The target is a collagenase-like protease from a Bacteroidales bacterium, possibly a single domain of it.

Target sequence: MFNRGFWDGYYLGRRLGEWSQRHSSSATKRKEFIGIATNYFSNLEVGEFVVQTGEINIGDEIIIMGPTTGVLETCITEIHNNHGKAEKAVKGEVFAVRVPDKIRRNDKLYKLVLNT

The binder is a 125-residue nanobody, with this starting sequence: QVQLQESGGGLVQPGGSLRLSCAASGFTVSTYIMGWFRQAPGKEREFVAASFAFFGSTNYADSVKGRFTISTDNAKNTVYLQMNSLNSGDTAVYYCAAVLRLVDLDELGENADYWGQGTQVTVSS

Predicted complex (target, then binder):
């Protein structure tokens, strides 16, 4: 079960299970699929994404999920695009935000929204 | 037109301090990646420092960490390099660079869209 050294996938897999139970079963929030990661600039700690559906706004809580990445949760404080600073990103747009840990291309991007 | 204008180079004694300036026109420095590079005679140009002020990110070459600080003045649209505890290994022409698209810092020198003219820093023994 547990390898001798830390394996990021094992730890993140356990956290993924805990996260999914917390967010999907009894929480007042749900995850909404937005798009995918297109790049990660590790020395800048910046992730780049494309919006495939819905939209992203400053203040959104986001979740990035992937087989190697596991689950990464963060909040959007600034949005960068090819025109500089942006307040939002909508379908078809590429945008960048600060992401404090490494993510991988094609990781899935979700935002947390209130259950209604 | 985008332009970068360096200033602030000169002669300084070992252990001294100097502040370089890079005034930009044609774009907003806080929105894009700004960098400092240097080239000593007979050597290849090397990375010194970079800033992506939009996200609050900075990075430094190991040889200058703790001695040099990159910063931005948005009102003047200017990037600074504060250089402290200078030694003879810091003697070089210093160049400001701008990248108007996202790249990582290890790709900055190969992907810089604009370069300044350079300013000479000489640390005399």
């Amino acid at each position: 079960m547990f390898n001798r050294g830390f394996w990021d996938g094992y730890y993140l897999g356990r956290r993924l299970g805990e996260w999914s139970q917390r967010h999907s079963s009894s929480a007042t929030k749900r995850k909404e699929f937005i798009g995918i990661a297109t790049n990660y600039f590790s020395n800048l700690e910046v992730g780049e994404f494309v919006v495939q559906t819905g939209e992203i706004n400053i203040g959104d809580e986001i979740i990035i999920m992937g087989p190697t990445t596991g689950v990464l949760e963060t909040c959007i404080t600034e949005i960068h695009n090819n025109h500089g600073k942006a307040e939002k990103a909508v379908k078809g747009e590429v945008f960048a935000v600060r992401v404090p840990d490494k993510i991988r291309r094609n990781d899935k991007l979700y935002k947390l929204v209130l259950n209604t | 037109q985008v332009q970068l204008q360096e200033s602030g180079g000169g002669l300084v004694q070992p252990g001294g301090s100097l502040r370089l300036s890079c005034a930009a026109s044609g774009f907003t420095v806080s929105t894009y990646i700004m960098g400092w590079f240097r080239q000593a005679p007979g050597k290849e140009r090397e990375f010194v420092a970079a800033s992506f002020a939009f996200f609050g990110s900075t990075n430094y070459a190991d040889s200058v960490k703790g001695r040099f600080t990159i910063s931005t003045d948005n009102a003047k649209n200017t990037v600074y390099l504060q250089m402290n505890s200078l030694n003879s290994g810091d003697t070089a022409v210093y160049y400001c660079a701008a990248v108007l698209r996202l790249v990582d810092l290890d790709e900055l020198g190969e992907n810089a869209d604009y370069w300044g003219q350079g300013t000479q820093v000489t640390v005399s023994s």

Both chains are numbered sequentially, without antibody numbering. The target site includes a stretch bearing F41, S42, N43, L44 and V46, a loop from E78 to K85, and strand residues A96 to R98. All structures and effects on binding here are computed predictions, not measurements. Edited positions always belong to the binder.

## Candidate 1

Q: In CDR2, F52 lies against the target's L44 and H80. What does F52→M do?

A: The design is predicted to bind far more weakly, and the edit is dropped. No reliable pose emerges, so this version of the binder may depend on the rigid ring.

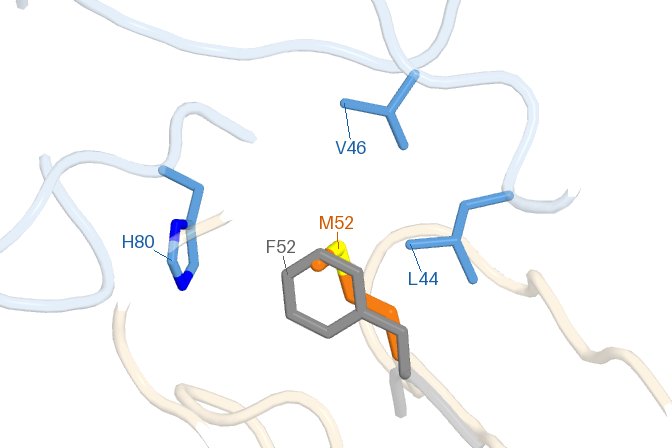
F52→M near target L44, V46 and H80, with the old side chain gray, the new one orange and target residues blue. Only one of the repeated predictions is pictured each time, with dashes for its possible hydrogen bonds; some don't hold up in repeat predictions, and the text doesn't count them.

## Candidate 2

Q: L105 in CDR3 touches the target's N43 and L44. How does L105→V fare?

A: It is expected to help and is carried forward. Valine keeps both contacts, and the binder's F52 now also reaches target V46. The shorter side chain may let its neighbors settle closer.

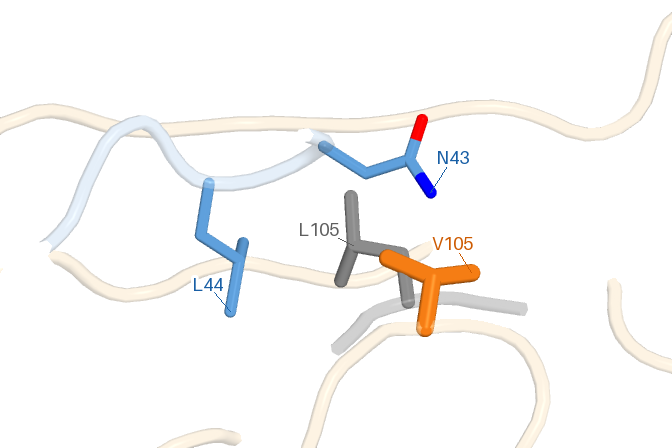
L105→V beside target N43 and L44.

## Candidate 3

Q: F54 in CDR2 covers the target's E78, I79, H80 and K85. D104 in CDR3 touches target F41 and N43 and hydrogen-bonds to the backbone of S42 and N43. What follows from F54→I/D104→E?

A: The modelled interaction gets stronger, and both edits stay. I54 retains only E78 and K85, while E104 keeps F41 and the S42 backbone bond. Fewer contacts do not explain the gain, and neither edit can be credited alone.

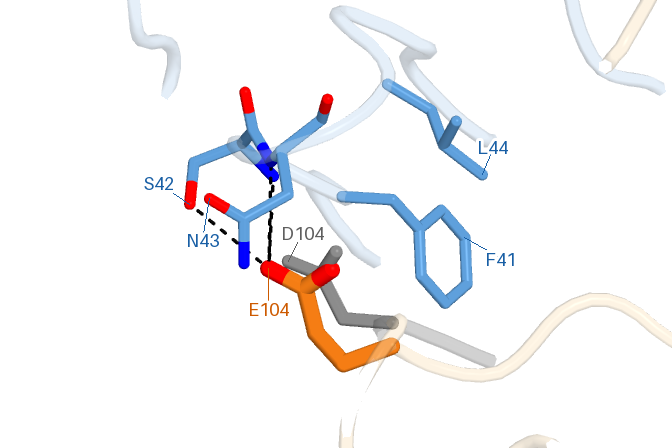
D104→E with target F41, S42, N43 and L44.

## Candidate 4

Q: Y32 in CDR1 rests on the target's G84. What happens with Y32→L?

A: This is predicted to destabilize the complex greatly and is discarded. Leucine finds no lasting contact, and the binder's I33 loses target L44. The flat ring may help position CDR1.

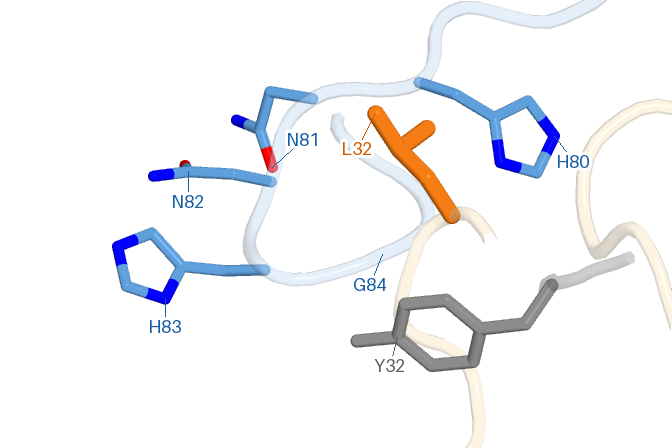
Y32→L by the target loop from H80 to G84.

## Candidate 5

Q: In the best design so far, F52 touches the target's L44, V46 and H80. What does F52→M do here?

A: Now the design is predicted to bind more tightly, and the edit is kept. M52 touches only H80, while the binder's L100 gains target N82. The same edit was predicted to be very harmful before positions 54, 104 and 105 changed, so its effect seems to depend on the surrounding residues.

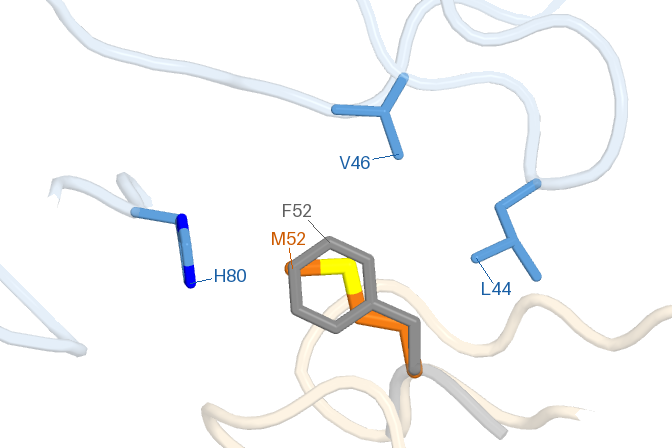
F52→M among target L44, V46 and H80.

## Candidate 6

Q: F55 in CDR2 contacts the target's V46, E78, H80, A96, V97 and R98, and its backbone hydrogen-bonds to R98. What comes of F55→R?

A: It is expected to hurt severely and is not kept. The binder has no dependable placement. Arginine probably suits this partly hydrophobic patch poorly, and it brings positive charge near R98.

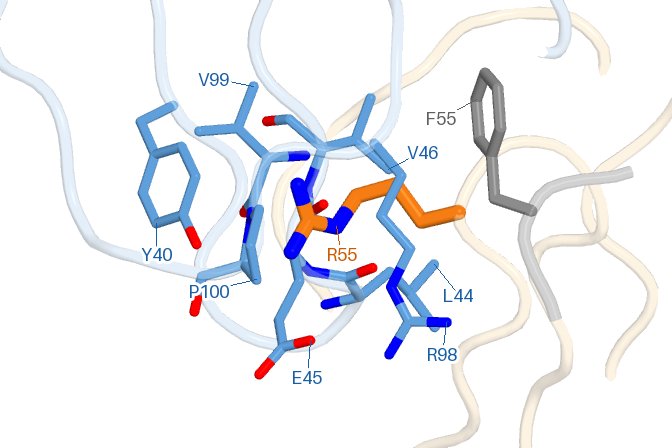
F55→R overlaid on the earlier design's pose, near target Y40, L44, V46 and R98.

## Candidate 7

Q: I33 in CDR1 and S57 in CDR2 both touch the target's L44, and S57 hydrogen-bonds to its backbone. What about I33→L/S57→T?

A: The modelled interaction gets much weaker, so both are dropped. T57 keeps the bond and adds target R98, but L33 only grazes L44. The binder's T31, G56 and L100 lose their links to target K85, R98 and N82, respectively. Either altered shape could be shifting the fit around L44.

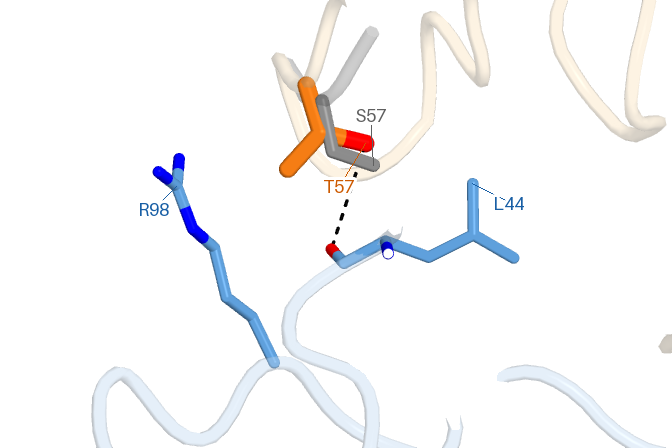
S57→T with target L44 and R98.

## Candidate 8

Q: F55 sits among the target's V46, E78, H80 and A96 to R98. What is the effect of F55→G?

A: Predicted binding is far weaker, and F55 stays. The pose becomes uncertain. Since glycine adds no charge, the likely problem it shares with arginine is the loss of the hydrophobic ring.

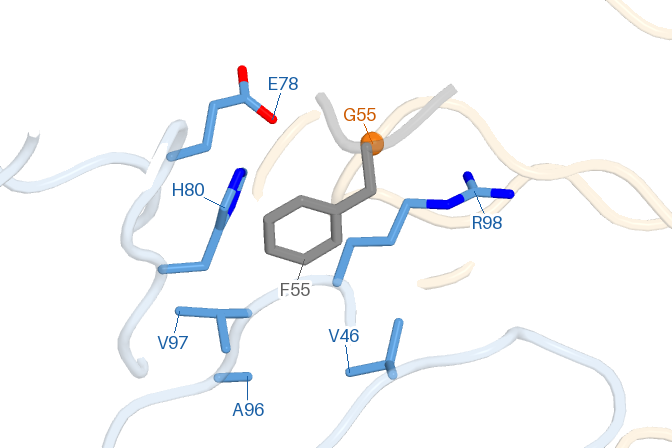
F55→G with target V46, E78, H80, A96, V97 and R98.

## Candidate 9

Q: In CDR3, L100 touches the target's N82, and V103 just brushes target F41. How does L100→F/V103→P turn out?

A: The pair is predicted to be very harmful and is set aside. No convincing complex forms in the model. Phenylalanine could crowd the target loop, or proline could distort CDR3.

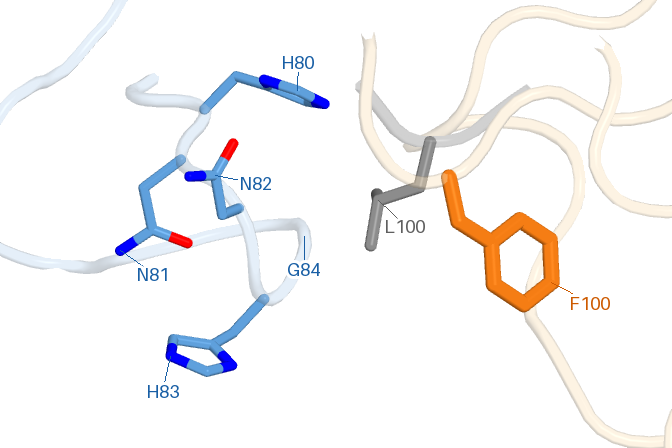
L100→F overlaid on the earlier design's pose, beside target H80 to G84.

## Candidate 10

Q: Neither V99 nor N111 in CDR3 has a steady contact with the target. What does V99→T/N111→Y bring?

A: These edits are predicted to stabilize the complex, and both are carried forward. Neither new residue makes a steady contact, but the binder's L100 gains target H80, and V105 gains a backbone hydrogen bond to target N43. One or both may act indirectly by shaping CDR3.

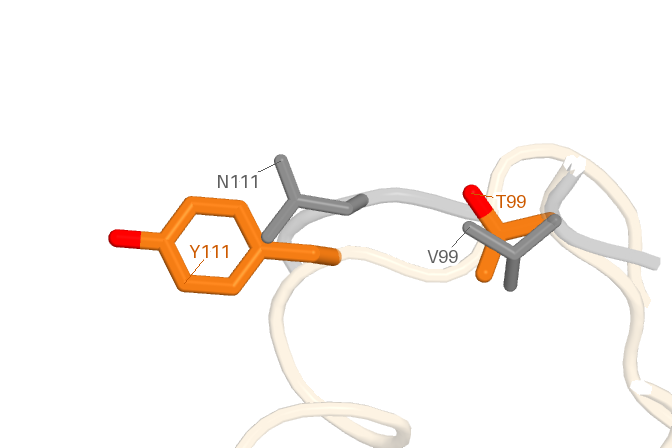
V99→T/N111→Y, with no target residue close enough to be drawn.

## Candidate 11

Q: N59 in CDR2 touches the target's N43 and hydrogen-bonds to its backbone. What changes with N59→Q?

A: The design is predicted to bind more weakly, so N59 remains. Glutamine still touches N43 but loses the bond, probably because its extra methylene puts the amide out of position.

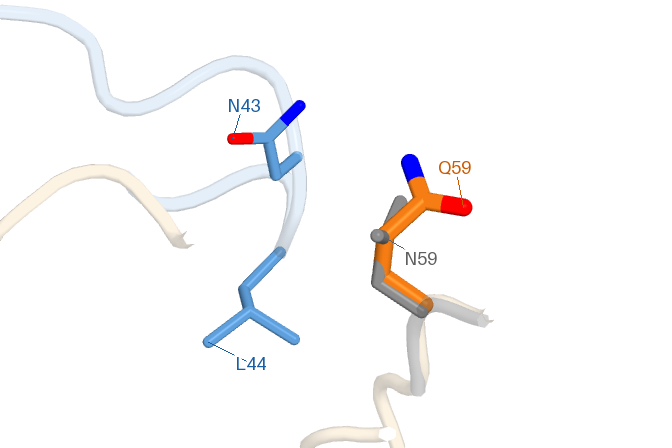
N59→Q near target N43 and L44.

## Candidate 12

Q: S51 in CDR2 is only marginally in contact with the target's L44, while L100 meets target H80, N82 and H83. Where does S51→R/L100→V lead?

A: It is expected to hurt badly, and neither edit is kept. The model cannot place the binder with confidence. Arginine may be too bulky near L44, or valine too short to reach the loop.

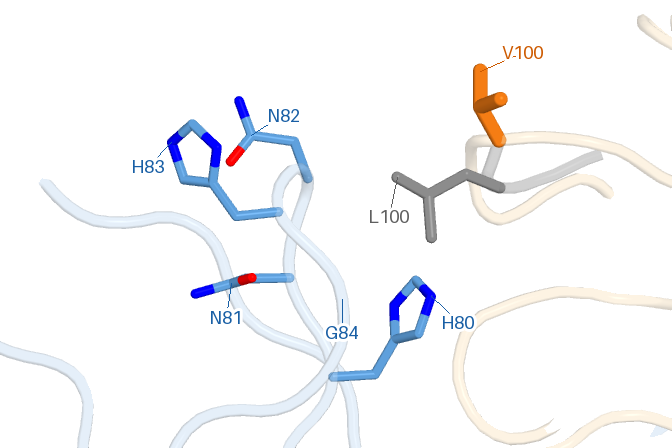
L100→V overlaid on the earlier design's pose, beside target H80 to G84.

## Candidate 13

Q: M52 touches the target's H80, and L102 in CDR3 lies among target F41, V46 and H80. What results from M52→R/L102→Y?

A: The modelled interaction weakens sharply, and the pair is dropped. No trustworthy pose is found. Both edits put larger, more polar groups where nonpolar side chains meet H80, and either could be responsible.

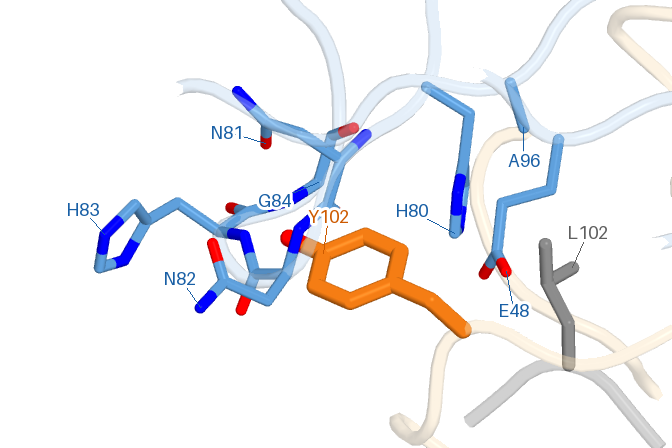
L102→Y overlaid on the earlier design's pose, near target E48, H80 to G84, and A96.

## Candidate 14

Q: In CDR2, G56 hydrogen-bonds through its backbone to the target's R98, and T58 skims target N43 and L44. What does G56→A/T58→K do?

A: The pair is predicted to be harmless but no real gain, and is not adopted. A56 keeps the backbone bond, and K58 stays just as peripheral. Neither side chain appears to contribute much.

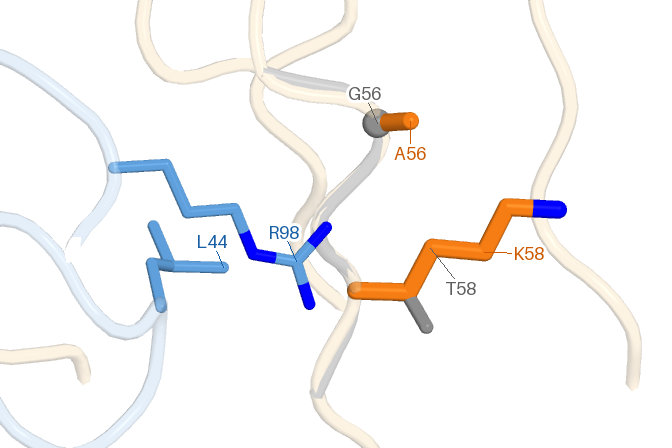
G56→A/T58→K with target L44 and R98.

## Candidate 15

Q: I54 touches the target's E78 and K85, and V105 touches and hydrogen-bonds to target N43. What happens when I54→F/V105→L restores the starting residues?

A: The design is predicted to bind more weakly, so I54 and V105 stay. F54 regains target I79 and H80 and adds a backbone bond to R98, while L105 reaches target L44. However, the binder's I33 loses L44, F55 trades E78 for A96, and G56 loses its R98 bond. The larger residues may gain contacts at their neighbors' expense.

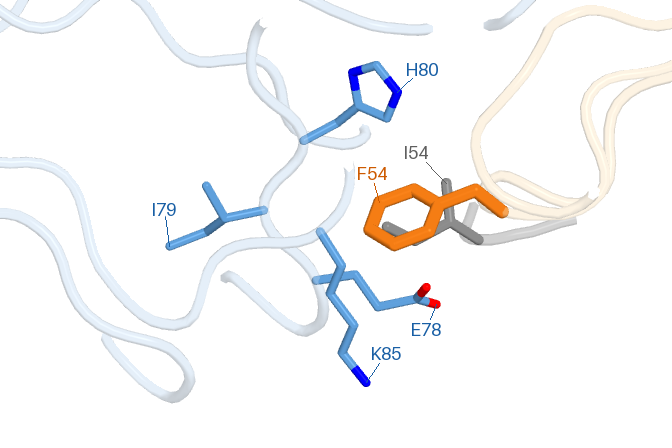
I54→F with target E78, I79, H80 and K85.

## Candidate 16

Q: T31 in CDR1 touches the target's G84 and K85 and makes a backbone hydrogen bond to H80. S57 bonds to the backbone of target L44. How does T31→N/S57→Y fare?

A: It is predicted to destabilize the complex strongly and is discarded. N31 keeps H80 and G84 but loses K85. Y57 touches N43 and L44 without the bond, and the binder's I33, G56 and N59 also lose interactions. Tyrosine's bulk is a plausible cause, though it is not tested alone.

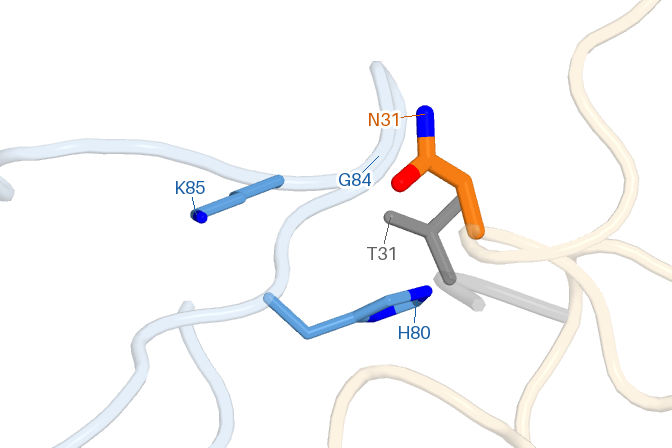
T31→N with target H80, G84 and K85.

## Candidate 17

Q: F55 contacts the target's V46, E78, H80, V97 and R98, and N59 bonds to the backbone of target N43. What follows from F55→E/N59→S?

A: Much weaker binding is predicted, and both edits are dropped. The docking is no longer reliable. Losing the ring fits the other results at position 55, and glutamate may also repel E78, but the shorter S59 could share the blame.

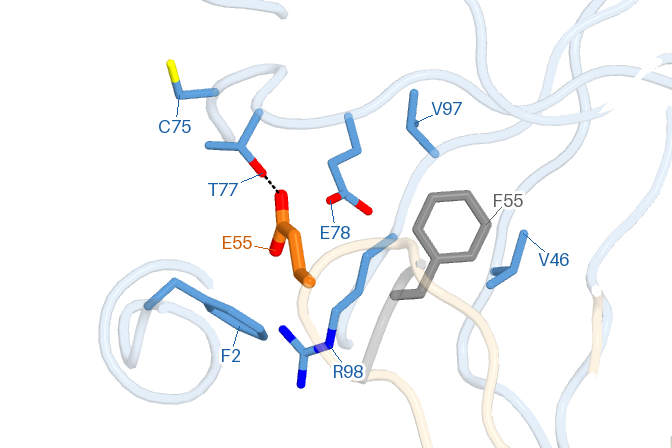
F55→E with target residues including V46, E78, V97 and R98.

## Candidate 18

Q: L102 nestles among the target's F41, V46 and H80. What does L102→S do?

A: This single edit is predicted to be very harmful, and L102 stays. No well-defined pose remains. Small, polar serine probably leaves a largely hydrophobic patch unfilled.

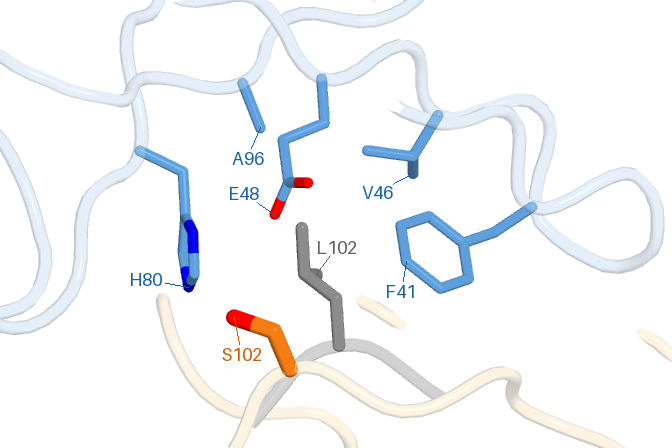
L102→S overlaid on the earlier design's pose, with target F41, V46, E48, H80 and A96.

## The resulting design

Q: Which design is best overall?

A: Candidate 10, which carries F52→M/F54→I/V99→T/D104→E/L105→V/N111→Y. It is predicted to bind far more tightly than the starting design, and its interface is modelled with confidence.

Final sequence: QVQLQESGGGLVQPGGSLRLSCAASGFTVSTYIMGWFRQAPGKEREFVAASMAIFGSTNYADSVKGRFTISTDNAKNTVYLQMNSLNSGDTAVYYCAATLRLVEVDELGEYADYWGQGTQVTVSS

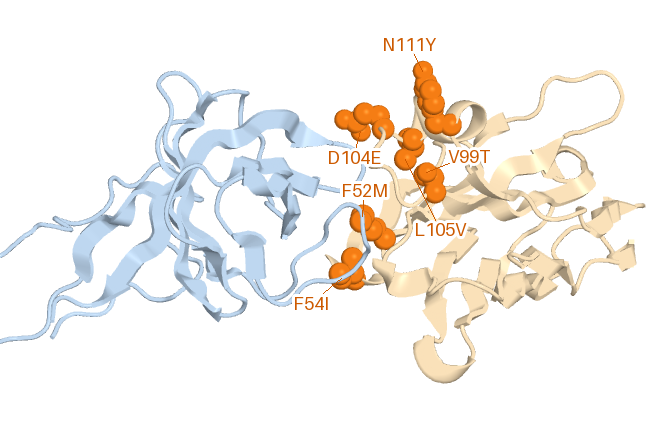
The final complex, with the target pale blue, the binder pale orange and side chains that differ from the start as orange spheres.

Q: What does this target want from a binder?

A: The predictions favor hydrophobic side chains around the target's F41, V46 and H80. The clearest cases are the binder's F55, which also reaches V97 and R98, and L102. Binder Y32 is favored over leucine. L100 and I33 cover the target's H80 loop and L44, respectively, though they are only ever edited alongside other positions.

Around this core, the predictions favor polar groups that reach the backbone of target S42 to L44, supplied by the binder's E104, N59 and S57. Backbone hydrogen bonds from binder T31, F55, G56 and V105 add further ties.

More bulk or more contacts need not improve predicted binding. Valine is favored over leucine at 105, isoleucine at 54 appears in the favored combinations, and methionine at 52 is favored only after other edits. Changes away from the interface, as with T99 and Y111 together, can also help in the model.

The predictions argue against charged or tiny residues at 55, a small polar residue at 102 and a longer amide at 59. With less certainty, because the edits are paired, they also disfavor arginine at 51 or 52 and a bulky ring at 57.